# Side-chain swaps in a minibinder for a universal stress protein

The target was a universal stress protein from Nocardioides sp.

Target sequence: MGDPSGVIVVGVDGSAGAAAALDFALAEGWKRGCTVEVVTAWLGAGHPEGTPESDDLTEGRARVHHMQGDVVARCLEDRPDVPDLERVVVHDYAGRVLVARAERASMVVVGSGTPSTVSHQVLGSVAEYCVRHSPVPVVIVPAPARLERRAAVAAHVG

Starting minibinder: DDDDDDDYIEIFQKRFGDRELIEVIINGIRIFFPLPKGKIKTEDFDDRDEVLDFLIKDAKERKR

Structure prediction before any mutation:
Amino acid sequence: MGDPSGVIVVGVDGSAGAAAALDFALAEGWKRGCTVEVVTAWLGAGHPEGTPESDDLTEGRARVHHMQGDVVARCLEDRPDVPDLERVVVHDYAGRVLVARAERASMVVVGSGTPSTVSHQVLGSVAEYCVRHSPVPVVIVPAPARLERRAAVAAHVG
Amino acid sequence: DDDDDDDYIEIFQKRFGDRELIEVIINGIRIFFPLPKGKIKTEDFDDRDEVLDFLIKDAKERKR
Repeated sequence: MGDPSGVIVVGVDGSAGAAAALDFALAEGWKRGCTVEVVTAWLGAGHPEGTPESDDLTEGRARVHHMQGDVVARCLEDRPDVPDLERVVVHDYAGRVLVARAERASMVVVGSGTPSTVSHQVLGSVAEYCVRHSPVPVVIVPAPARLERRAAVAAHVG
Repeated sequence: DDDDDDDYIEIFQKRFGDRELIEVIINGIRIFFPLPKGKIKTEDFDDRDEVLDFLIKDAKERKR
């Protein structure tokens, strides 16, 4: 499976939902023989000043790159089967970046930002943008309710 | 054997602006895709992998 569509794009912003999305993308990438492209988009100053005249994109990019690296490292911890992985950081709106990269991908994966117990499952702005514009399937992964879900699973496994 | 391996699949047709979409929900995971050429039904798929395979293949065919 080495065709040009052998890429899974996953959006990561450091939230718990992003980690769940990355876990999904890594599992699918390994299963399908796809490269996982981890994309983090950022806007705003992020500087203590708040409005730097020079707009120090280098420092902002480095900070975001380190955050992304932390999420990736956590998701790779104890994972035996890891697909090819590429990290991308872009100074732009996340929805636009994800959709642009989806042009050459098999799917786009994003987190919901809310637990799966939310009955209405309202889409966040980035997820909605991807749903409106992506040429490929958009997979929205709910954040896990780790401690509460763990208790329920233990009762089930009996 | 894990009885929770069975996927619960729901399919909805939705409209986002000018775009008509299919939303497939499998065990809490939501997958959005442009309306495929043919009709799809939950009984056409055994699990999440089959749904994703179908949707990815359909998207590739649309790009031609």

All structures and outcomes described here were predicted by computer, and none was measured in an experiment.

## Phe33 to Met and Ile56 to Met

Against the starting design, the first reference, this variant was predicted to bind more strongly. Binder Met33, on the third strand, lay against target Pro137 as Phe had. Met56, on the binder's helix, kept the contacts with target Arg32, Ser106 and Met107. Elsewhere, binder Phe16 lost touch with target Glu128, and binder Leu52 with target Met107.

Flexible methionines may have fitted the same surfaces better, but neither could be credited alone. Both were carried forward.

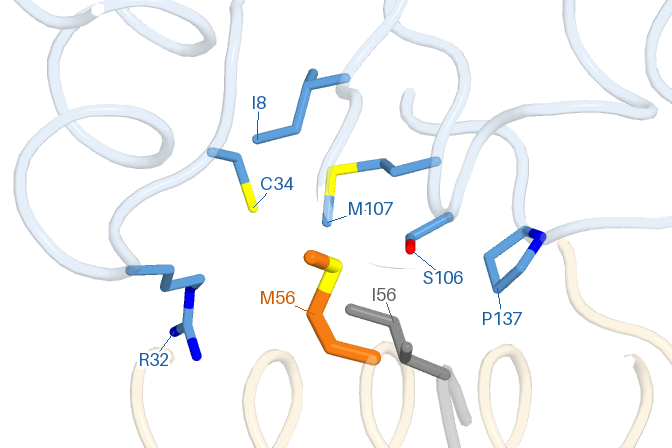
Binder Ile56 to Met near target Arg32, Ser106 and Met107, with the old side chain gray, the new one orange and the target's residues blue. Here and below, any dashes link polar atoms that lie close in one sampled model; some don't hold up in repeat predictions, and the text doesn't count them.

## Leu52 to Met

This swap in the binder's helix favored binding in the model. Leu52 had rested only on target Glu28, whereas Met52 also reached target Phe24 and Met107. The longer, unbranched side chain probably filled that largely hydrophobic patch more completely. Binder Lys60 also gained a salt bridge to target Asp3. The variant became the reference.

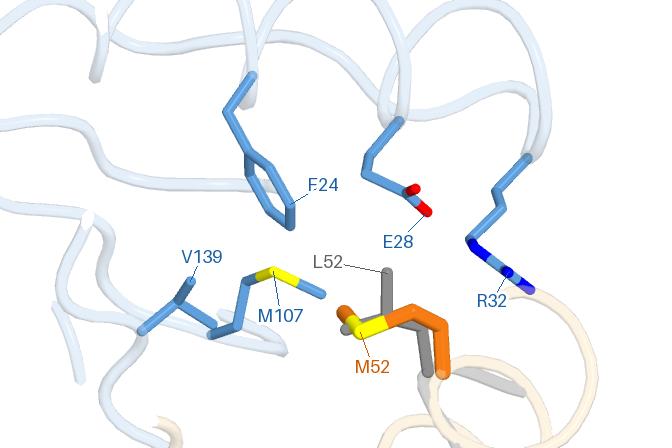
Binder Leu52 to Met near target Phe24, Glu28 and Met107.

## Arg30 to Tyr and Ile31 to Trp

The variant with these third-strand swaps was expected to bind less strongly than the reference. Binder Tyr30 kept the main-chain hydrogen bond with target Ile140 and leaned on that residue, but lost the arginine's hydrogen bonds to the backbone of target His120 and Gln121. Binder Trp31 touched target Phe24 and Met107 as well as the original partner, Val139.

Binder Arg48 and Asp49 also lost contacts with target Glu28 and Lys31, respectively, so the bulky indole may have nudged the helix aside. Neither swap was kept.

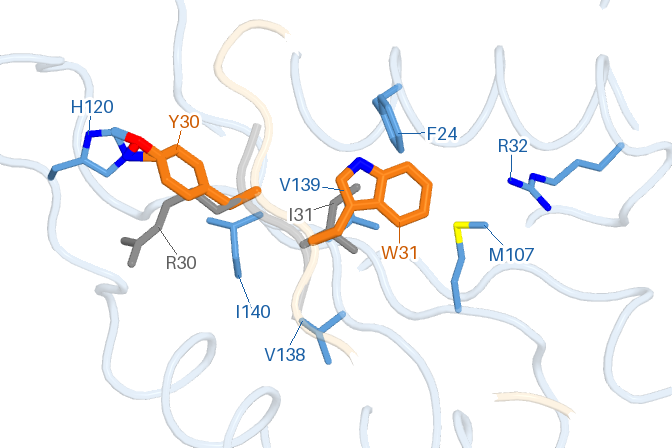
Binder Arg30 to Tyr and Ile31 to Trp near target Phe24, Met107, His120, Val139 and Ile140.

## Arg30 to Gln and Arg48 to Glu

With these swaps, predicted affinity roughly matched the reference. Binder Gln30 retained only the main-chain bond with target Ile140. On the helix, Glu48 gave up the contact with target Phe24 and faced target Glu28 with a like charge in place of a salt bridge, although Arg48's own like-charge approach to target Lys31 disappeared.

Unless the effects offset each other, neither arginine seemed essential. The reference stayed unchanged.

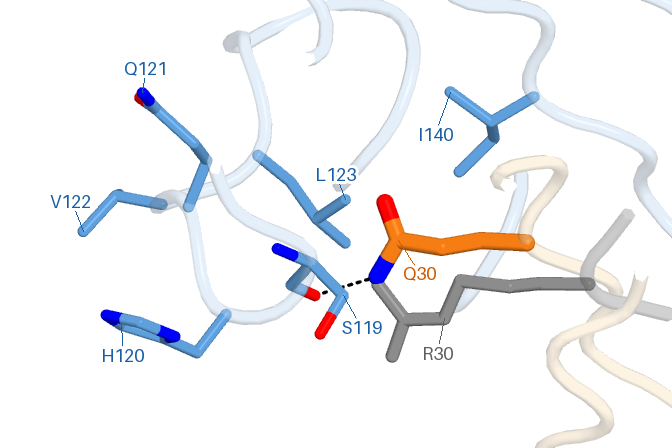
Binder Arg30 to Gln near target His120, Gln121 and Ile140.

## Phe16 to Val and Glu43 to Ser

This pair improved predicted binding. Binder Val16, on the first strand, touched target Val131 and Arg132 just as Phe had, so an aromatic ring appeared unnecessary. Binder position 43, in a loop, had no lasting contact either way. Valine suits strands, and Ser removed a charge from a very acidic binder, but the contacts did not account for the gain. Both swaps were kept.

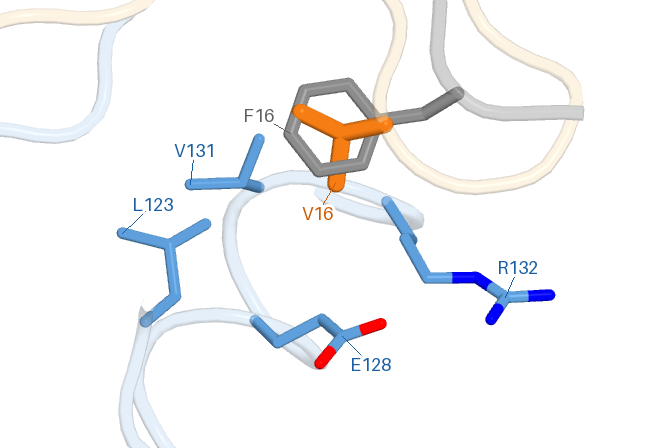
Binder Phe16 to Val near target Val131 and Arg132.

## Phe32 to Met

Compared with the reference, Phe32 to Met came out weaker in the prediction. The ring of binder Phe32, on the third strand, had nestled among target Leu123, Val131 and Ile140. Met kept the main-chain bond with target Val138 but reached only Val131 in that cluster. A broad, flat side chain was apparently needed to span the site, and Phe was retained.

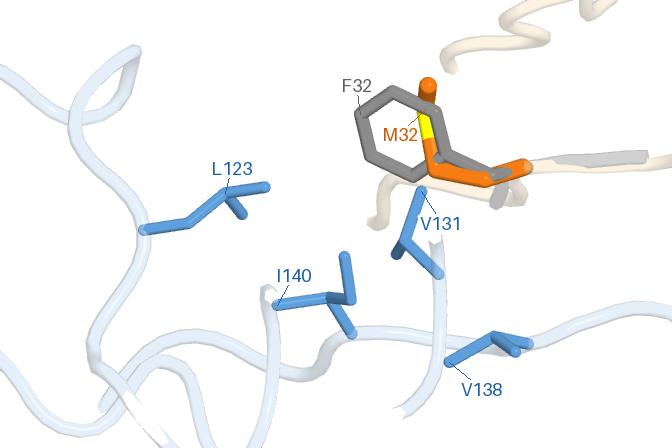
Binder Phe32 to Met near target Leu123, Val131, Val138 and Ile140.

## Asp1 to Met

This swap had an essentially neutral influence on modelled binding. Neither residue at the binder's N-terminus engaged the target consistently, which fitted the outcome. It was not adopted.

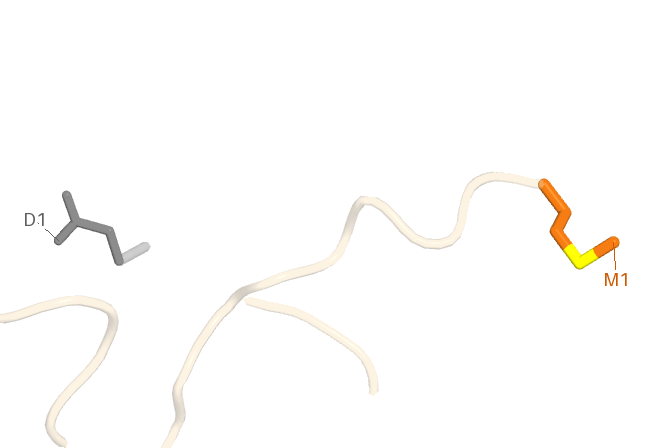
Binder Asp1 to Met, with the old binder laid onto the new pose and no target residue close enough to draw.

## Glu50 to Gln and Leu55 to Val

The variant with these helix swaps was predicted to bind more tightly. Binder position 50 stayed clear of the target. Binder Leu55 had only grazed target Pro137, whereas the shorter Val sat against it. Binder Arg30 also gained contact with target His120 and a hydrogen bond to the backbone of target Val122, and binder Arg48 no longer lay close to target Lys31.

A compact side chain may have let the helix settle, though losing Glu50's charge could also have helped. This became the reference.

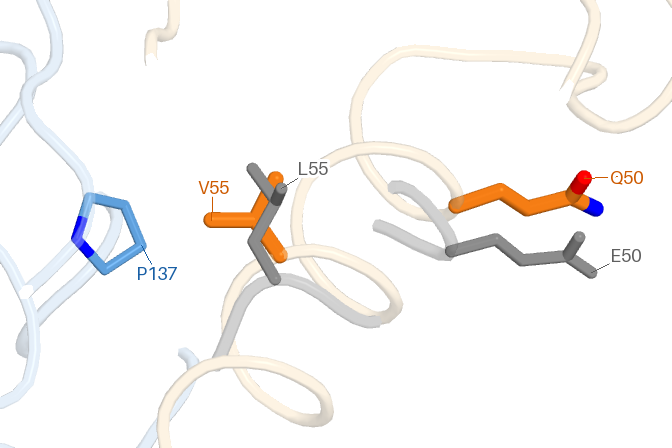
Binder Leu55 to Val and Glu50 to Gln, shown with target Pro137.

## Ile29 to Glu and Asp53 to Gly

Predicted affinity fell far below the reference, and the variant could not be placed reliably on the target. In the reference, binder Ile29 on the third strand covered target Phe24, and binder Asp53 on the helix formed a salt bridge with target Arg32. Glu would have put a charge against an aromatic surface, while Gly would have removed the bridge and could have loosened the helix. Either might have been responsible, and both were discarded.

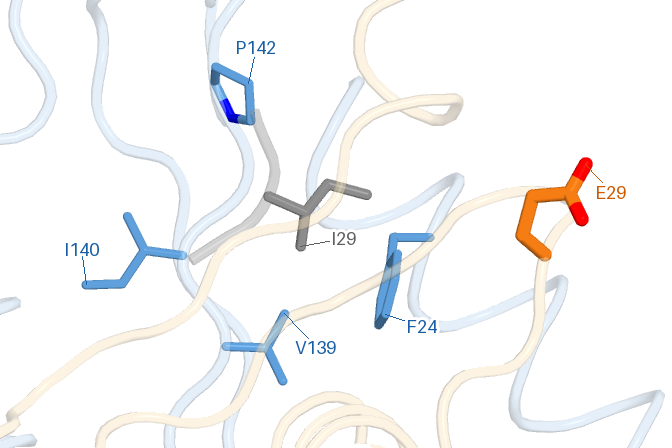
Binder Ile29 to Glu near target Phe24 and Val139, with the variant laid onto the earlier design's pose.

## Ile25 to Leu and Val55 to Ser

Together these swaps weakened computed binding. On the binder's second strand, Leu25 lost the contact Ile had made with target His120. Binder Ser55 still touched target Pro137, but a small polar group was probably a poorer partner for the proline ring. Binder Ala59 gained contact with target Val136, while binder Met52 drew away from target Glu28. Neither swap was kept.

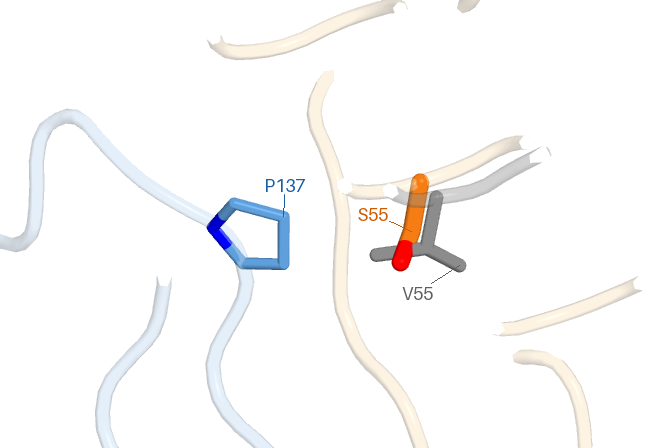
Binder Val55 to Ser beside target Pro137.

## Phe32 to Val and Asp53 to Glu

Against the reference, this variant was modelled as weaker. Like Met before it, binder Val32 kept target Val131 and the main-chain bond with Val138 but lost Leu123 and Ile140. Binder Glu53 only brushed target Arg32, so conserving the charge did not conserve the salt bridge. The repeated loss at binder position 32 supported a need for the ring, although Glu53 may have contributed. The reference was retained.

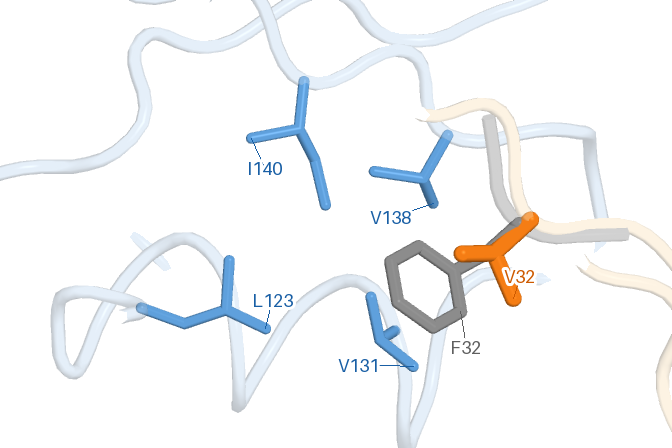
Binder Phe32 to Val near target Leu123, Val131 and Ile140.

## Arg19 to Trp and Lys63 to Glu

These swaps strongly disfavored binding in the prediction. Binder Arg19, on the second strand, had hydrogen-bonded to the backbone of target Val131 and Ser134 and lain along target Arg132. Trp made only slight contact with that arginine. At the end of the binder's helix, Glu63 lost the lysine's hydrogen bond to the backbone of target Ala105.

Backbone carbonyls accept hydrogen bonds from long basic side chains, a role that Glu could not fill and Trp apparently did not. A new hydrogen bond from the backbone of binder Asp49 to target Arg32 did not compensate, and the pair was dropped.

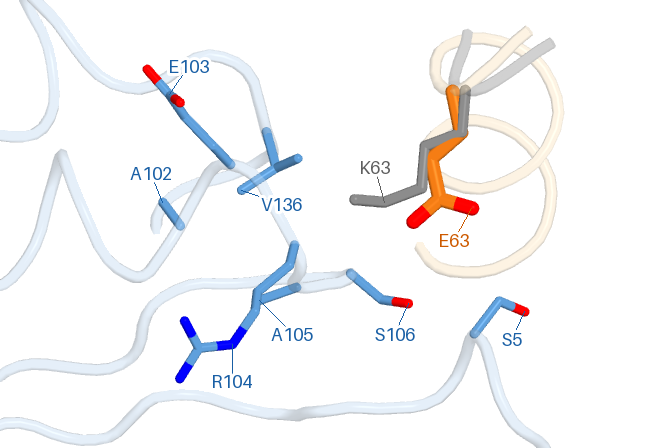
Binder Lys63 to Glu near target Glu103, Ala105 and Ser106.

## Asp47 to Asn

The Asp47 to Asn variant was expected to bind about as strongly as the reference. This binder loop position had no persistent target contact with or without its charge. Asp stayed.

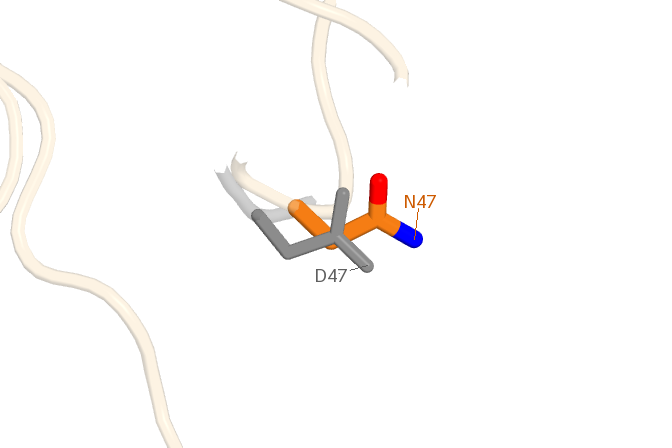
Binder Asp47 to Asn, with no target residue near enough to be drawn.

## Leu21 to Val and Ile29 to Pro

Computed affinity decreased with this pair. Binder position 21, on the second strand, only skimmed target Val131 in either form, and binder Pro29 still met target Phe24, so the contacts offered no clear explanation. Proline lacks a backbone NH and may have distorted the strand that paired with the target. Neither swap went forward.

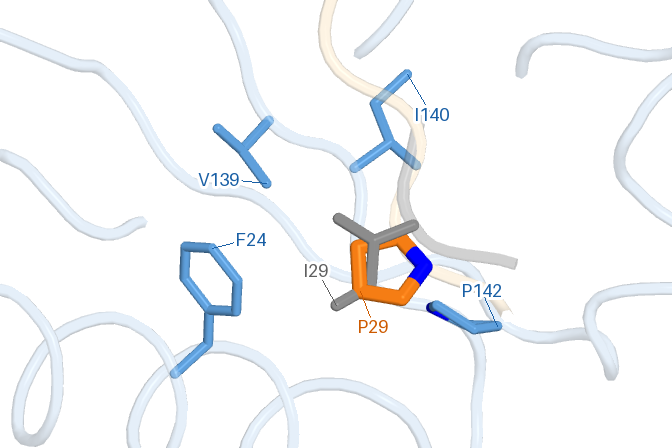
Binder Ile29 to Pro near target Phe24, Val139 and Ile140.

## Asp49 to Asn

This helix swap had little effect on predicted binding. Binder Asp49 had formed a salt bridge with target Lys31 while sitting near the like-charged target Glu28. Asn replaced the bridge with a hydrogen bond and escaped the repulsion, plausibly an even trade. The reference kept Asp.

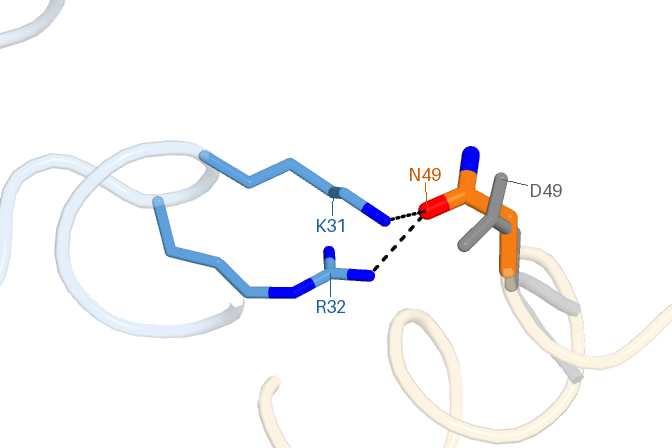
Binder Asp49 to Asn near target Lys31 and Arg32.

## Ile29 to Met and Val55 to Phe

Relative to the reference, predicted binding was far weaker. Binder Met29 reached beyond target Phe24 to Val139 and Val141, and binder Phe55 remained on target Pro137. Binder Arg30 gained contact with target Leu123, while binder Arg48 lost its salt bridge to target Glu28.

Added contacts did not mean a better fit. Phe may have been too large where Val had replaced Leu, or Met may have supported the strand less well than the β-branched Ile. Both were rejected.

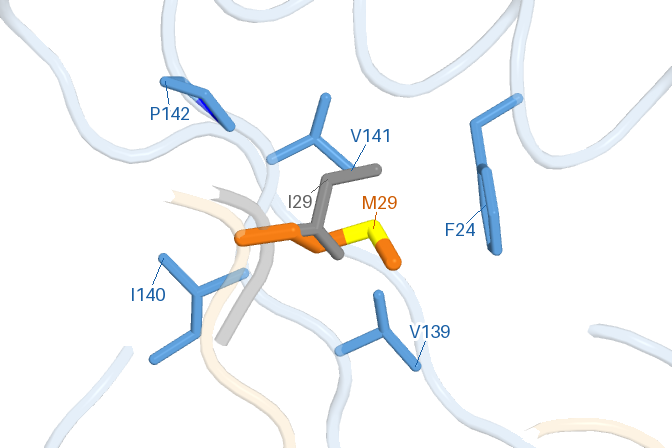
Binder Ile29 to Met near target Phe24, Val139 and Val141.

## Val24 to Ile and Ile26 to Val

These swaps on the binder's second strand favored modelled binding. Neither position held a steady contact with the target before or after. Binder Arg30 gained contact with target Leu123, while binder Met33 left target Pro137 and binder Arg48 lost its bridge to target Glu28. Those shifts did not explain the gain, which may have come from repacking within the binder. Both swaps were kept.

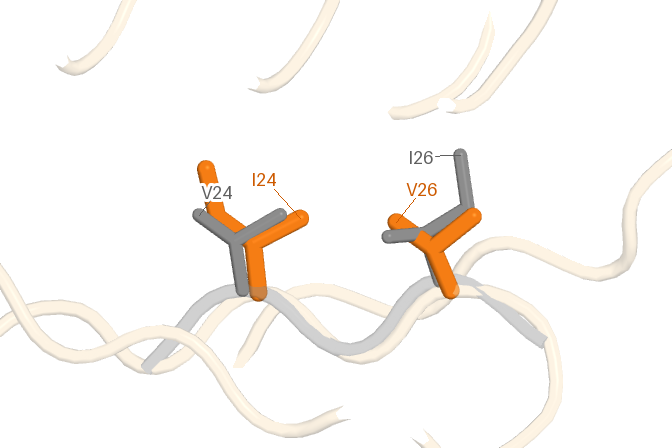
Binder Val24 to Ile and Ile26 to Val, with no target residue within drawing range.

## The resulting design

That variant was the best overall, with a confidently modelled interface and far stronger predicted binding than the start. It carried Val16, Ile24, Val26, Met33, Ser43, Gln50, Met52, Val55 and Met56.

Final minibinder: DDDDDDDYIEIFQKRVGDRELIEIIVNGIRIFMPLPKGKIKTSDFDDRDQVMDFVMKDAKERKR

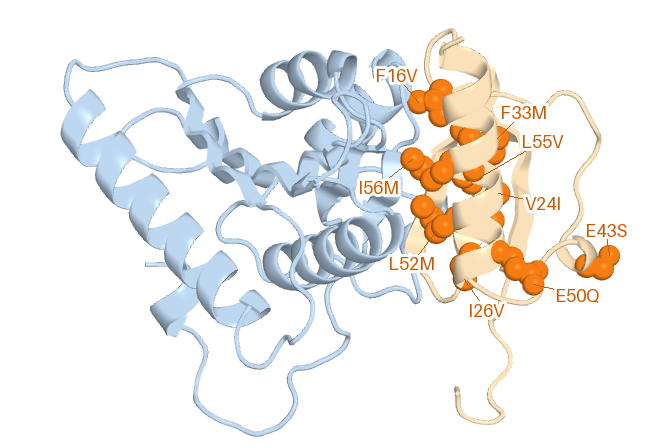
The whole final complex, with the target pale blue, the binder pale orange and side chains that differ from the start as orange spheres.

## What this target wanted from a binder

The predictions favored a binder strand paired through positions 30 and 32 with target Ile140 and Val138. The clearest side-chain preferences, each tested alone, were Phe at binder position 32, spanning target Leu123, Val131 and Ile140, and Met at 52, reaching target Phe24, Glu28 and Met107.

On the less certain evidence of paired swaps, they favored Ile at binder positions 25, 29 and 31, against target His120, Phe24 and Val139, respectively. They also favored compact, nonpolar Val55 on target Pro137, flexible Met56 by target Met107, Asp53 opposite target Arg32, and Arg19 bonding to the target backbone at Val131 and Ser134. Val sufficed at binder position 16, and charge appeared negotiable at 1, 30, 47, 48 and 49.

The predictions argued against shrinking binder Phe32, disturbing Ile29, adding rings at binder positions 31 or 55, putting Ser at 55, or removing the hydrogen-bond donors Arg19 and Lys63 together.